# Side-chain replacements in a nanobody against a phage DNA-binding protein

The target was a DNA-binding protein, or possibly one domain of it, from an unclassified tailed phage (Caudoviricetes). The site was a largely helical surface, rich in acidic residues, with arginines and hydrophobic side chains among them.

Target sequence: MSEQTPYPQNRRLADARDDILTVHEFLDWCESQDIVLATPDDRDRLVKISEDTVTLVERSFGIDSAAVEAERRAMLESLRRPA

Starting nanobody: EVQLVESGGGLVQPGGSLRLSCAASGSTSNTIVKAWYRQAPGKGRELVAGIYRSGYLDYADSVKGRFTISRDNAKNTLYLQMNSLRPEDTAVYYCAFKIVPSSSSRPELYWGQGTLVTVSS

Folding the sequences together gives this model.
Amino acid sequence: MSEQTPYPQNRRLADARDDILTVHEFLDWCESQDIVLATPDDRDRLVKISEDTVTLVERSFGIDSAAVEAERRAMLESLRRPA
Amino acid sequence: EVQLVESGGGLVQPGGSLRLSCAASGSTSNTIVKAWYRQAPGKGRELVAGIYRSGYLDYADSVKGRFTISRDNAKNTLYLQMNSLRPEDTAVYYCAFKIVPSSSSRPELYWGQGTLVTVSS
Repeated sequence: MSEQTPYPQNRRLADARDDILTVHEFLDWCESQDIVLATPDDRDRLVKISEDTVTLVERSFGIDSAAVEAERRAMLESLRRPA
Repeated sequence: EVQLVESGGGLVQPGGSLRLSCAASGSTSNTIVKAWYRQAPGKGRELVAGIYRSGYLDYADSVKGRFTISRDNAKNTLYLQMNSLRPEDTAVYYCAFKIVPSSSSRPELYWGQGTLVTVSS
């Protein structure tokens, strides 16, 4: 069943807000301890990830910041319509 | 819009005490860490103390046992009690909040303008 809720990206953000805060809190702590994220390269040596951790968190929650912003603009536009 | 304003800096003799305050205005409910940093002349900015959203406290080794970070969420204010001050504590002290705004999934770092602490005979 296809269900179209208005502003699905903002809904996803709101539903995951506490989890997103917790993950960012943990990653900030990791930085303070000089702990970094790494993946194996072609020779199985661990290499620090090149992806920005903020982008990684968004991807892991299925959040697209451009879509969130576009939805927010659409919400504001719908409230400014003349009667 | 979030704004941070530090106060409480000044001139104090070695062994003395100062209490710094950081008044925050704007939406700060989604703050993941509140921290004090300091920058001595000719040096980089370094973490002094932080308080995480969970209540976990992080102190630089150089200030452990002498400095205490605390917060008053009702007043939206962060504090740093500095005891047993030493000349090497001389620096501009900055308040910093890392916030994930409710309309975003991305943390943003906000800084105050700084307050000067001078520890000298």

All structures and binding effects described here were computed, not measured. Numbering runs sequentially along each chain, with no antibody scheme.

In the starting model, the binder's CDR1 lay against target L21, H24 and E25, while CDR2 covered target L21 to W29. CDR3 reached from target D28 across H24 to V54 and E58. Each mutant was made from, and compared with, the best design so far.

## S104→D

Binder S104, in CDR3, only grazed target L13. The predicted effect of aspartate was strongly unfavorable for binding. The mutant had no reliable pose, so no contact could be blamed, and serine stayed.

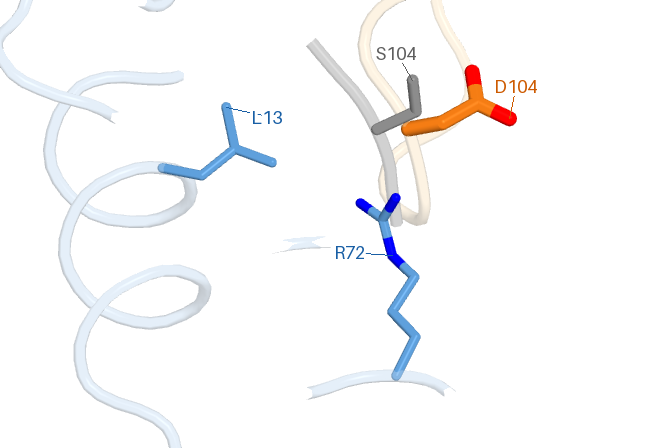
S104→D near target L13 and R72, with the old side chain gray, the new one orange and target residues blue. Each close-up shows one of several predicted models, with close polar atoms joined by dashes; the discussion ignores those that don't recur across predictions.

## D58→S

Binder D58, in CDR2, lightly touched target S32. With serine there, the model predicted an improvement in binding, and the replacement was carried forward. S58 made no lasting target contact, but binder K98 now packed against target D28. Shedding a negative charge near an acidic surface may have helped.

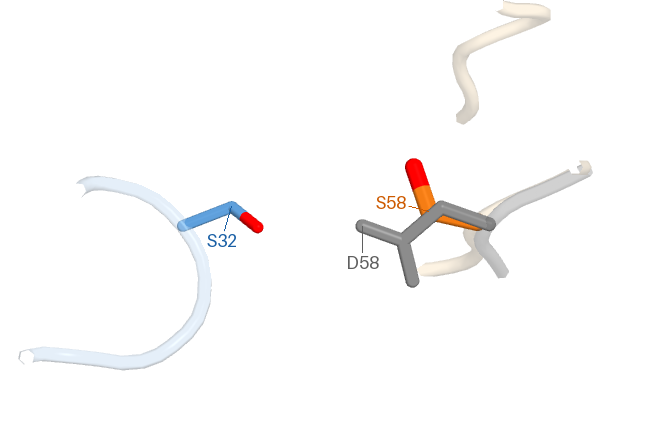
D58→S beside target S32.

## S104→K

Binder S104 now brushed target L13 and R17. Lysine made the binder inferior to the best design so far in predicted binding. K104 formed a backbone hydrogen bond to target R17, and binder R106 gained a salt bridge to target D52, so the contacts did not explain the decline. With both charges faring badly, the position may have suited a small, neutral residue.

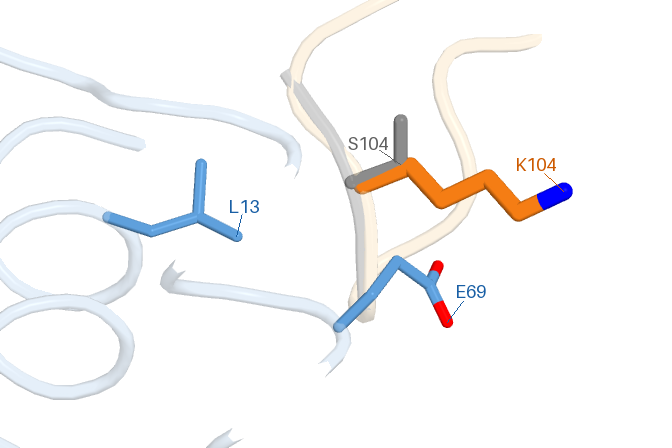
S104→K with target L13 and E69.

## R106→L

Binder R106, in CDR3, packed against target V54 and E58 and formed a salt bridge with E58. Following its replacement by leucine, the binder was expected to bind more weakly. L106 retained only the V54 contact, and binder V100 lost a backbone hydrogen bond to target R17. Leucine could mimic arginine's hydrocarbon stem, but the charged tip probably mattered too.

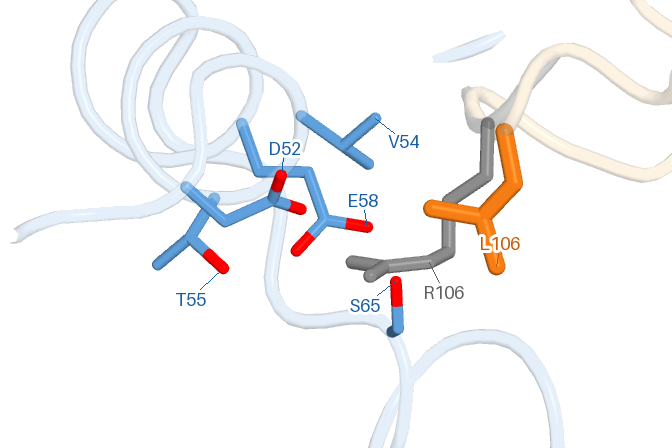
R106→L among target D52, V54, T55, E58 and S65.

## S102→N

Binder S102, in CDR3, had a backbone hydrogen bond to target R17. Asparagine brought essentially no change in predicted binding and was not kept. The bond survived, although the one from binder V100 to R17 did not. A main-chain contact can plausibly tolerate swapping one small polar side chain for another.

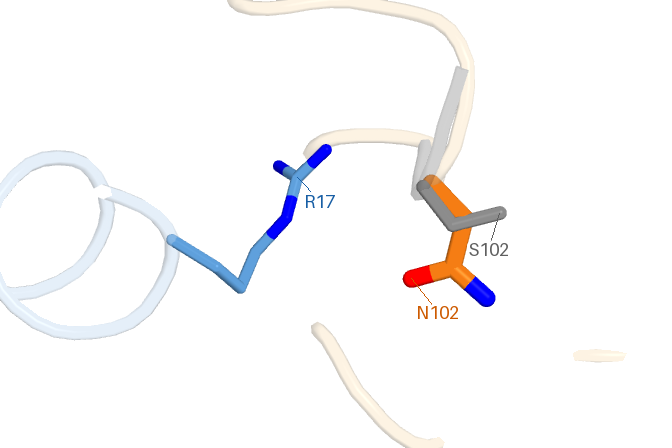
S102→N next to target R17.

## N30→G

Binder N30, in CDR1, rested against target L21. Glycine was computed to be favorable for binding and joined S58 in the best design so far. G30 only skimmed target R17 and L21, and binder S102 lost its backbone bond to R17. Since contacts decreased, the benefit may have come from relieved crowding or a backbone shape that glycine adopts easily.

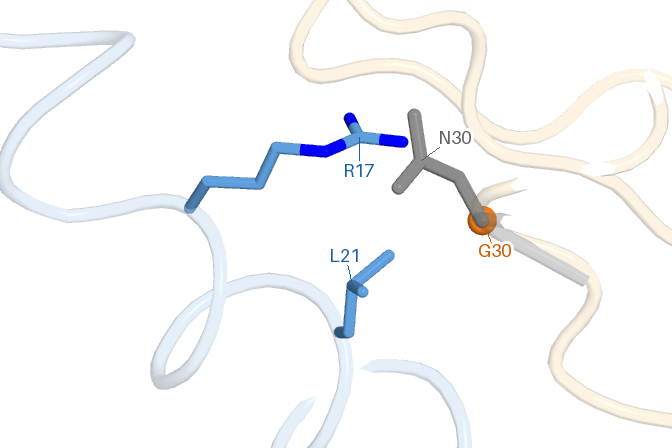
N30→G beside target R17 and L21.

## R53→Y

Binder R53, in CDR2, packed against target L21 and held target E25 through a salt bridge and a backbone hydrogen bond. The predicted result of tyrosine was a loss of binding. Y53 scarcely reached E25, and binder K98 stopped packing against target D28. A rigid, neutral ring was presumably a poor substitute for a flexible cation among carboxylates.

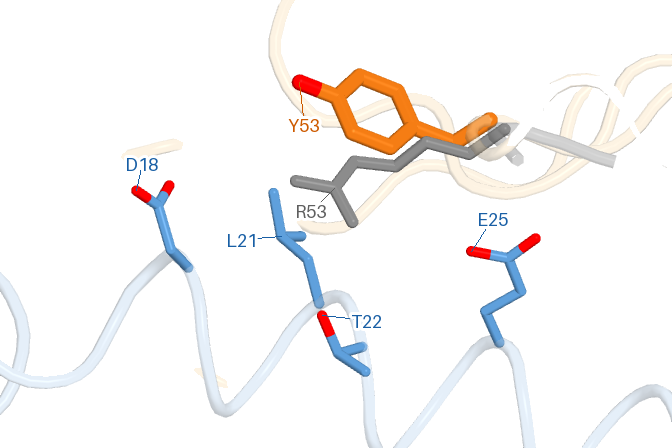
R53→Y with target D18, L21, T22 and E25.

## P101→D

Binder P101, in CDR3, made a backbone hydrogen bond to target R17. Aspartate left the mutant behind the best design so far in modelled binding. D101 hardly touched R17, while binder S102 and S103 gained backbone bonds to target R72 and binder R53 lost its salt bridge to target E25. Removing proline's restraint may have let the loop settle differently.

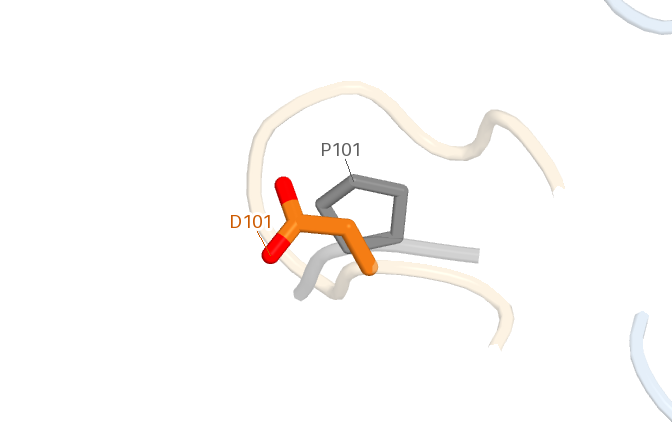
P101→D, with no target residue close enough to be drawn.

## G30→Y and Y56→L

Binder G30 skimmed target R17 and L21, and binder Y56, in CDR2, grazed target W29. After both replacements, the binder was predicted to bind more weakly. Y30 packed against R17 and L21, while L56 still grazed W29. Backbone bonding to R17 shifted from binder V100 to S102 and S104. The added packing brought no net benefit, but neither replacement could be blamed alone.

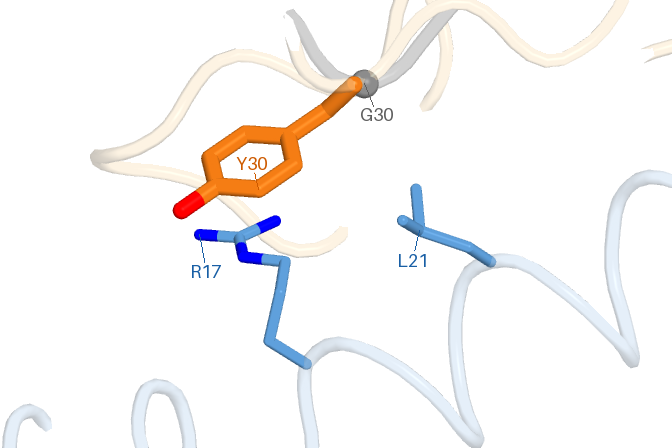
G30→Y against target R17 and L21.

## G30→V

Binder G30, with its faint contacts to target R17 and L21, was next changed on its own. Valine gave a much worse binder in the prediction, although it packed against L21. Valine branches close to the backbone and restricts its shape, so this fitted the idea that position 30 needed space or freedom more than contact.

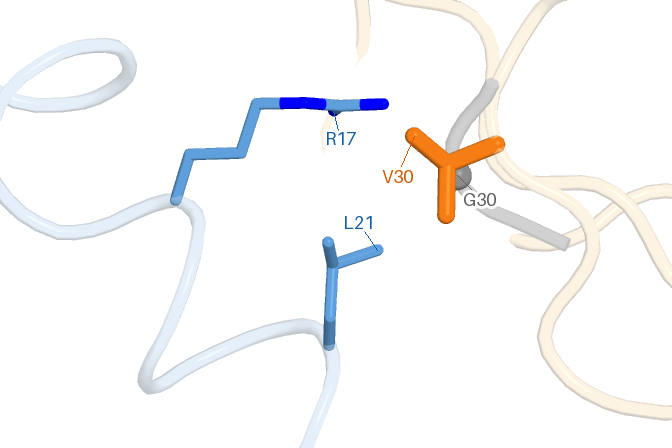
G30→V near target R17 and L21.

## S104→D with G30 and S58 present

Binder S104 still brushed target L13 and R17. In this background, the computed effect of aspartate was unfavorable for binding. D104 just reached target R72. Despite some gains elsewhere, the salt bridge from binder R53 to target E25 and the backbone bond from binder P101 to target R17 disappeared. Again, a charge here seemed poorly accommodated.

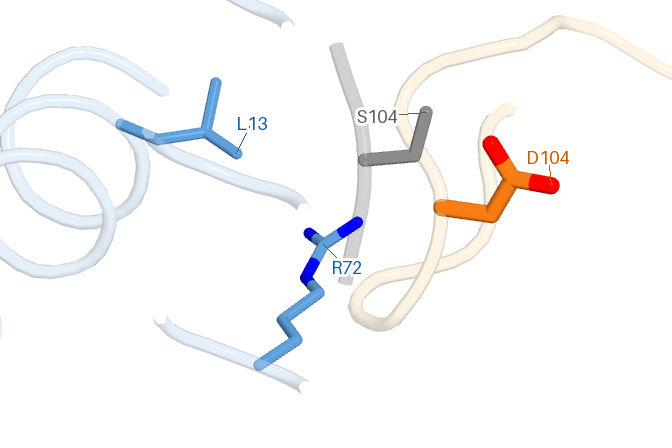
S104→D with target L13 and R72.

## R53→F

Binder R53 lay against target L21 and paired with target E25. With phenylalanine in its place, the model predicted a loss of binding. F53 kept the backbone bond to E25 but lost the salt bridge and the L21 packing. Both aromatic replacements therefore suggested that arginine's charge and reach mattered.

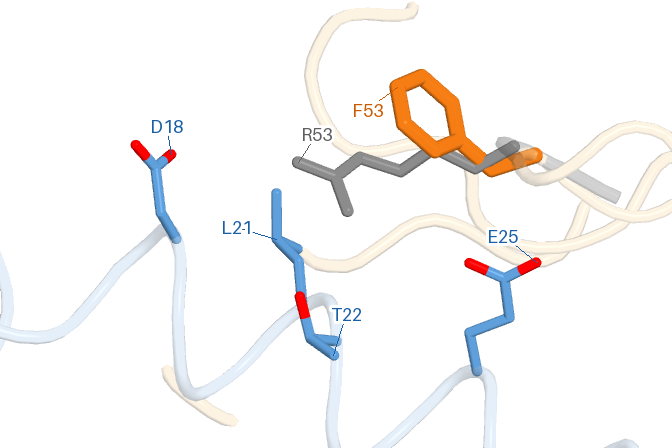
R53→F among target D18, L21, T22 and E25.

## S104→A and P107→I

Binder S104 brushed target L13 and R17, while binder P107, in CDR3, packed against target H24 and V54. The double mutant was far inferior to the best design so far in predicted binding. A104 had no persistent contact, and I107 kept both of proline's partners. Binder S105, between them, lost its packing against target I20 and its backbone bond to H24. Either replacement could have disturbed the loop.

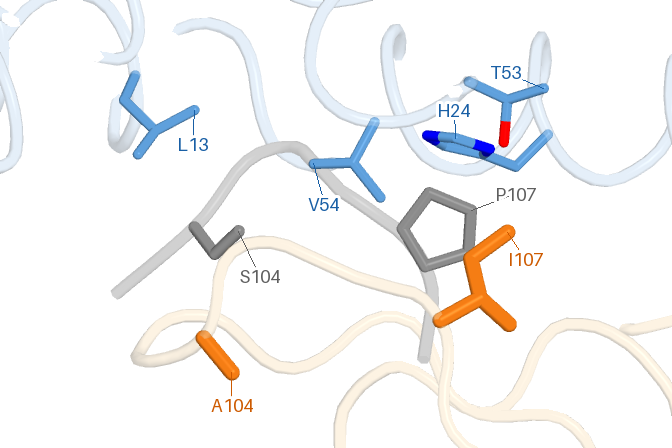
P107→I and S104→A with target L13, H24, T53 and V54.

## P101→L and P107→L

Binder P101 had its backbone bond to target R17, and P107 sat against target H24 and V54. With leucine at both positions, the binder was expected to bind much more weakly. L101 kept the bond, but L107 left H24 and only grazed V54, and binder R106 stopped packing against target V54 and E58. The prolines may have shaped CDR3, though their separate contributions were unresolved.

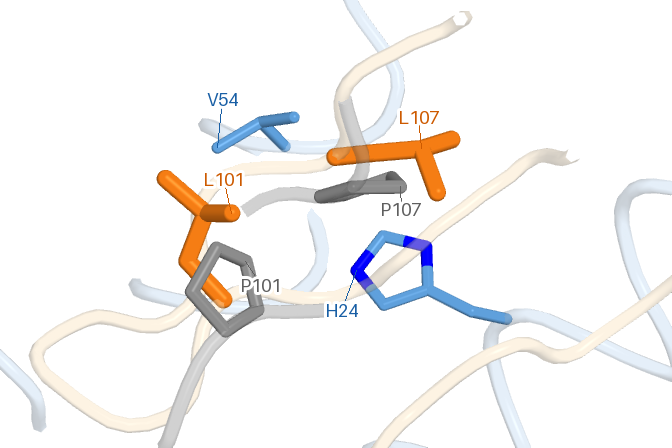
P107→L and P101→L with target H24 and V54.

## S29→T and S105→R

Binder S29, in CDR1, lightly touched target R17. Binder S105 packed against target I20 and hydrogen-bonded to target E58 and, through a backbone bond, H24. The replacements gave a better predicted binder, and both were carried forward.

T29 remained peripheral. R105 packed against target L13, E58 and V68 and formed salt bridges with E58 and E69, despite the like charge of target R72 nearby. Binder S102 and S103 gained backbone bonds to R72, while binder R53 lost its salt bridge to target E25. The new charge pairing was a plausible cause, but neither replacement was made alone.

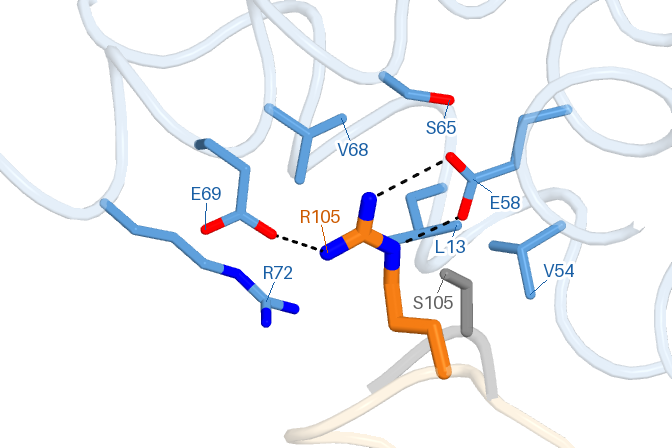
S105→R among target L13, E58, V68, E69 and R72, with the old binder laid onto the new pose.

## S103→D

Binder S103, in CDR3, had a backbone hydrogen bond to target R72. Aspartate was computed to be about neutral for binding and was not kept. The bond persisted and no salt bridge appeared, suggesting that a nearby opposite charge was not enough without suitable geometry.

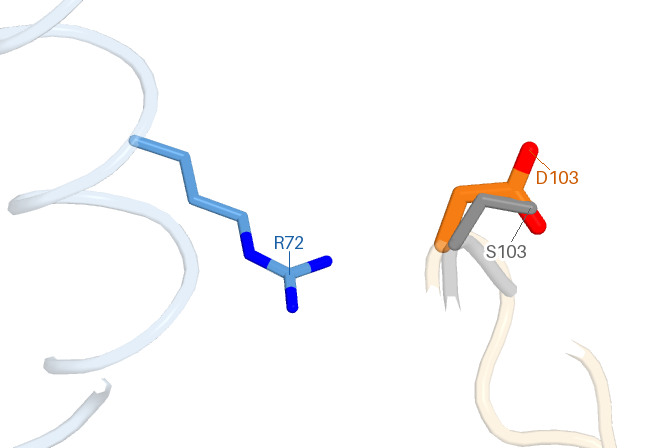
S103→D beside target R72.

## R105→I

Binder R105 packed against target L13, E58 and V68 and paired with E58 and E69. The predicted result of isoleucine was a loss of binding. I105 packed against target I20, V57, E58, F61 and I63 and made a backbone bond to H24. However, the salt bridges at 105 vanished, as did the backbone bonds from binder S102 and S103 to target R72. Hydrophobic packing apparently could not make up for those polar contacts.

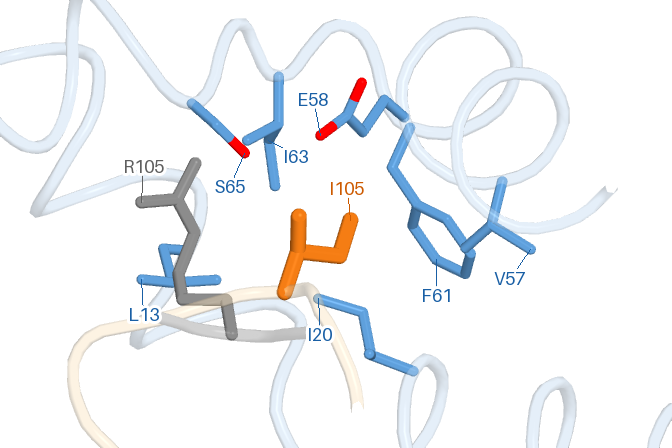
R105→I among target I20, V57, E58, F61 and I63, with the old binder laid onto the new pose.

## What this target wants from a binder

The best design overall carried S29→T, N30→G, D58→S and S105→R. Its predicted binding was far better than the starting design's, and its interface was modelled with confidence.

Final sequence: EVQLVESGGGLVQPGGSLRLSCAASGSTTGTIVKAWYRQAPGKGRELVAGIYRSGYLSYADSVKGRFTISRDNAKNTLYLQMNSLRPEDTAVYYCAFKIVPSSSRRPELYWGQGTLVTVSS

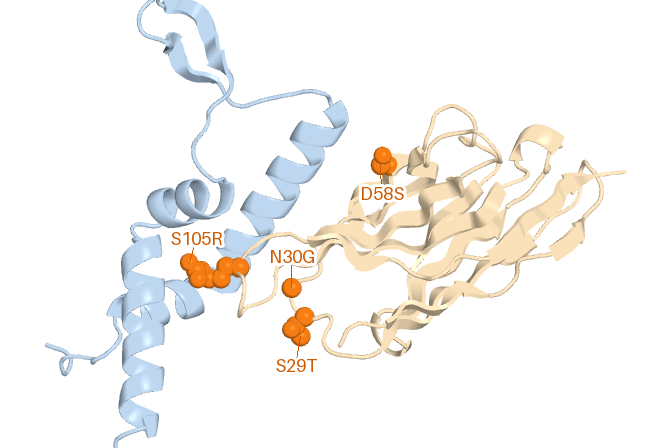
The final complex, with the target pale blue, the binder pale orange and side chains that differ from the start as orange spheres.

The predictions favored long, positive side chains facing the target's acids. In the final model, binder R53 paired with target D18, K98 with D28, R105 with E58 and E69, and R106 with D52. Some partners shifted between models, but every aromatic or aliphatic replacement of these arginines lowered predicted binding.

Binder I32, V100 and P107 supplied nonpolar packing around target L21 and H24. Binder Y52 and Y56 covered target W29, V33 lay against target D28, and S54 hydrogen-bonded to target E25. Of these, only Y56 and P107 were varied, and never alone.

Elsewhere in the binder, the predictions favored glycine at 30, serine over aspartate at 58, and keeping the CDR3 prolines, with firmer evidence for P101 than for P107. Positions 102 and 103 tolerated the small polar replacements tried. They argued against either charge at 104, a branched side chain at 30, and trading salt bridges for hydrophobic contact.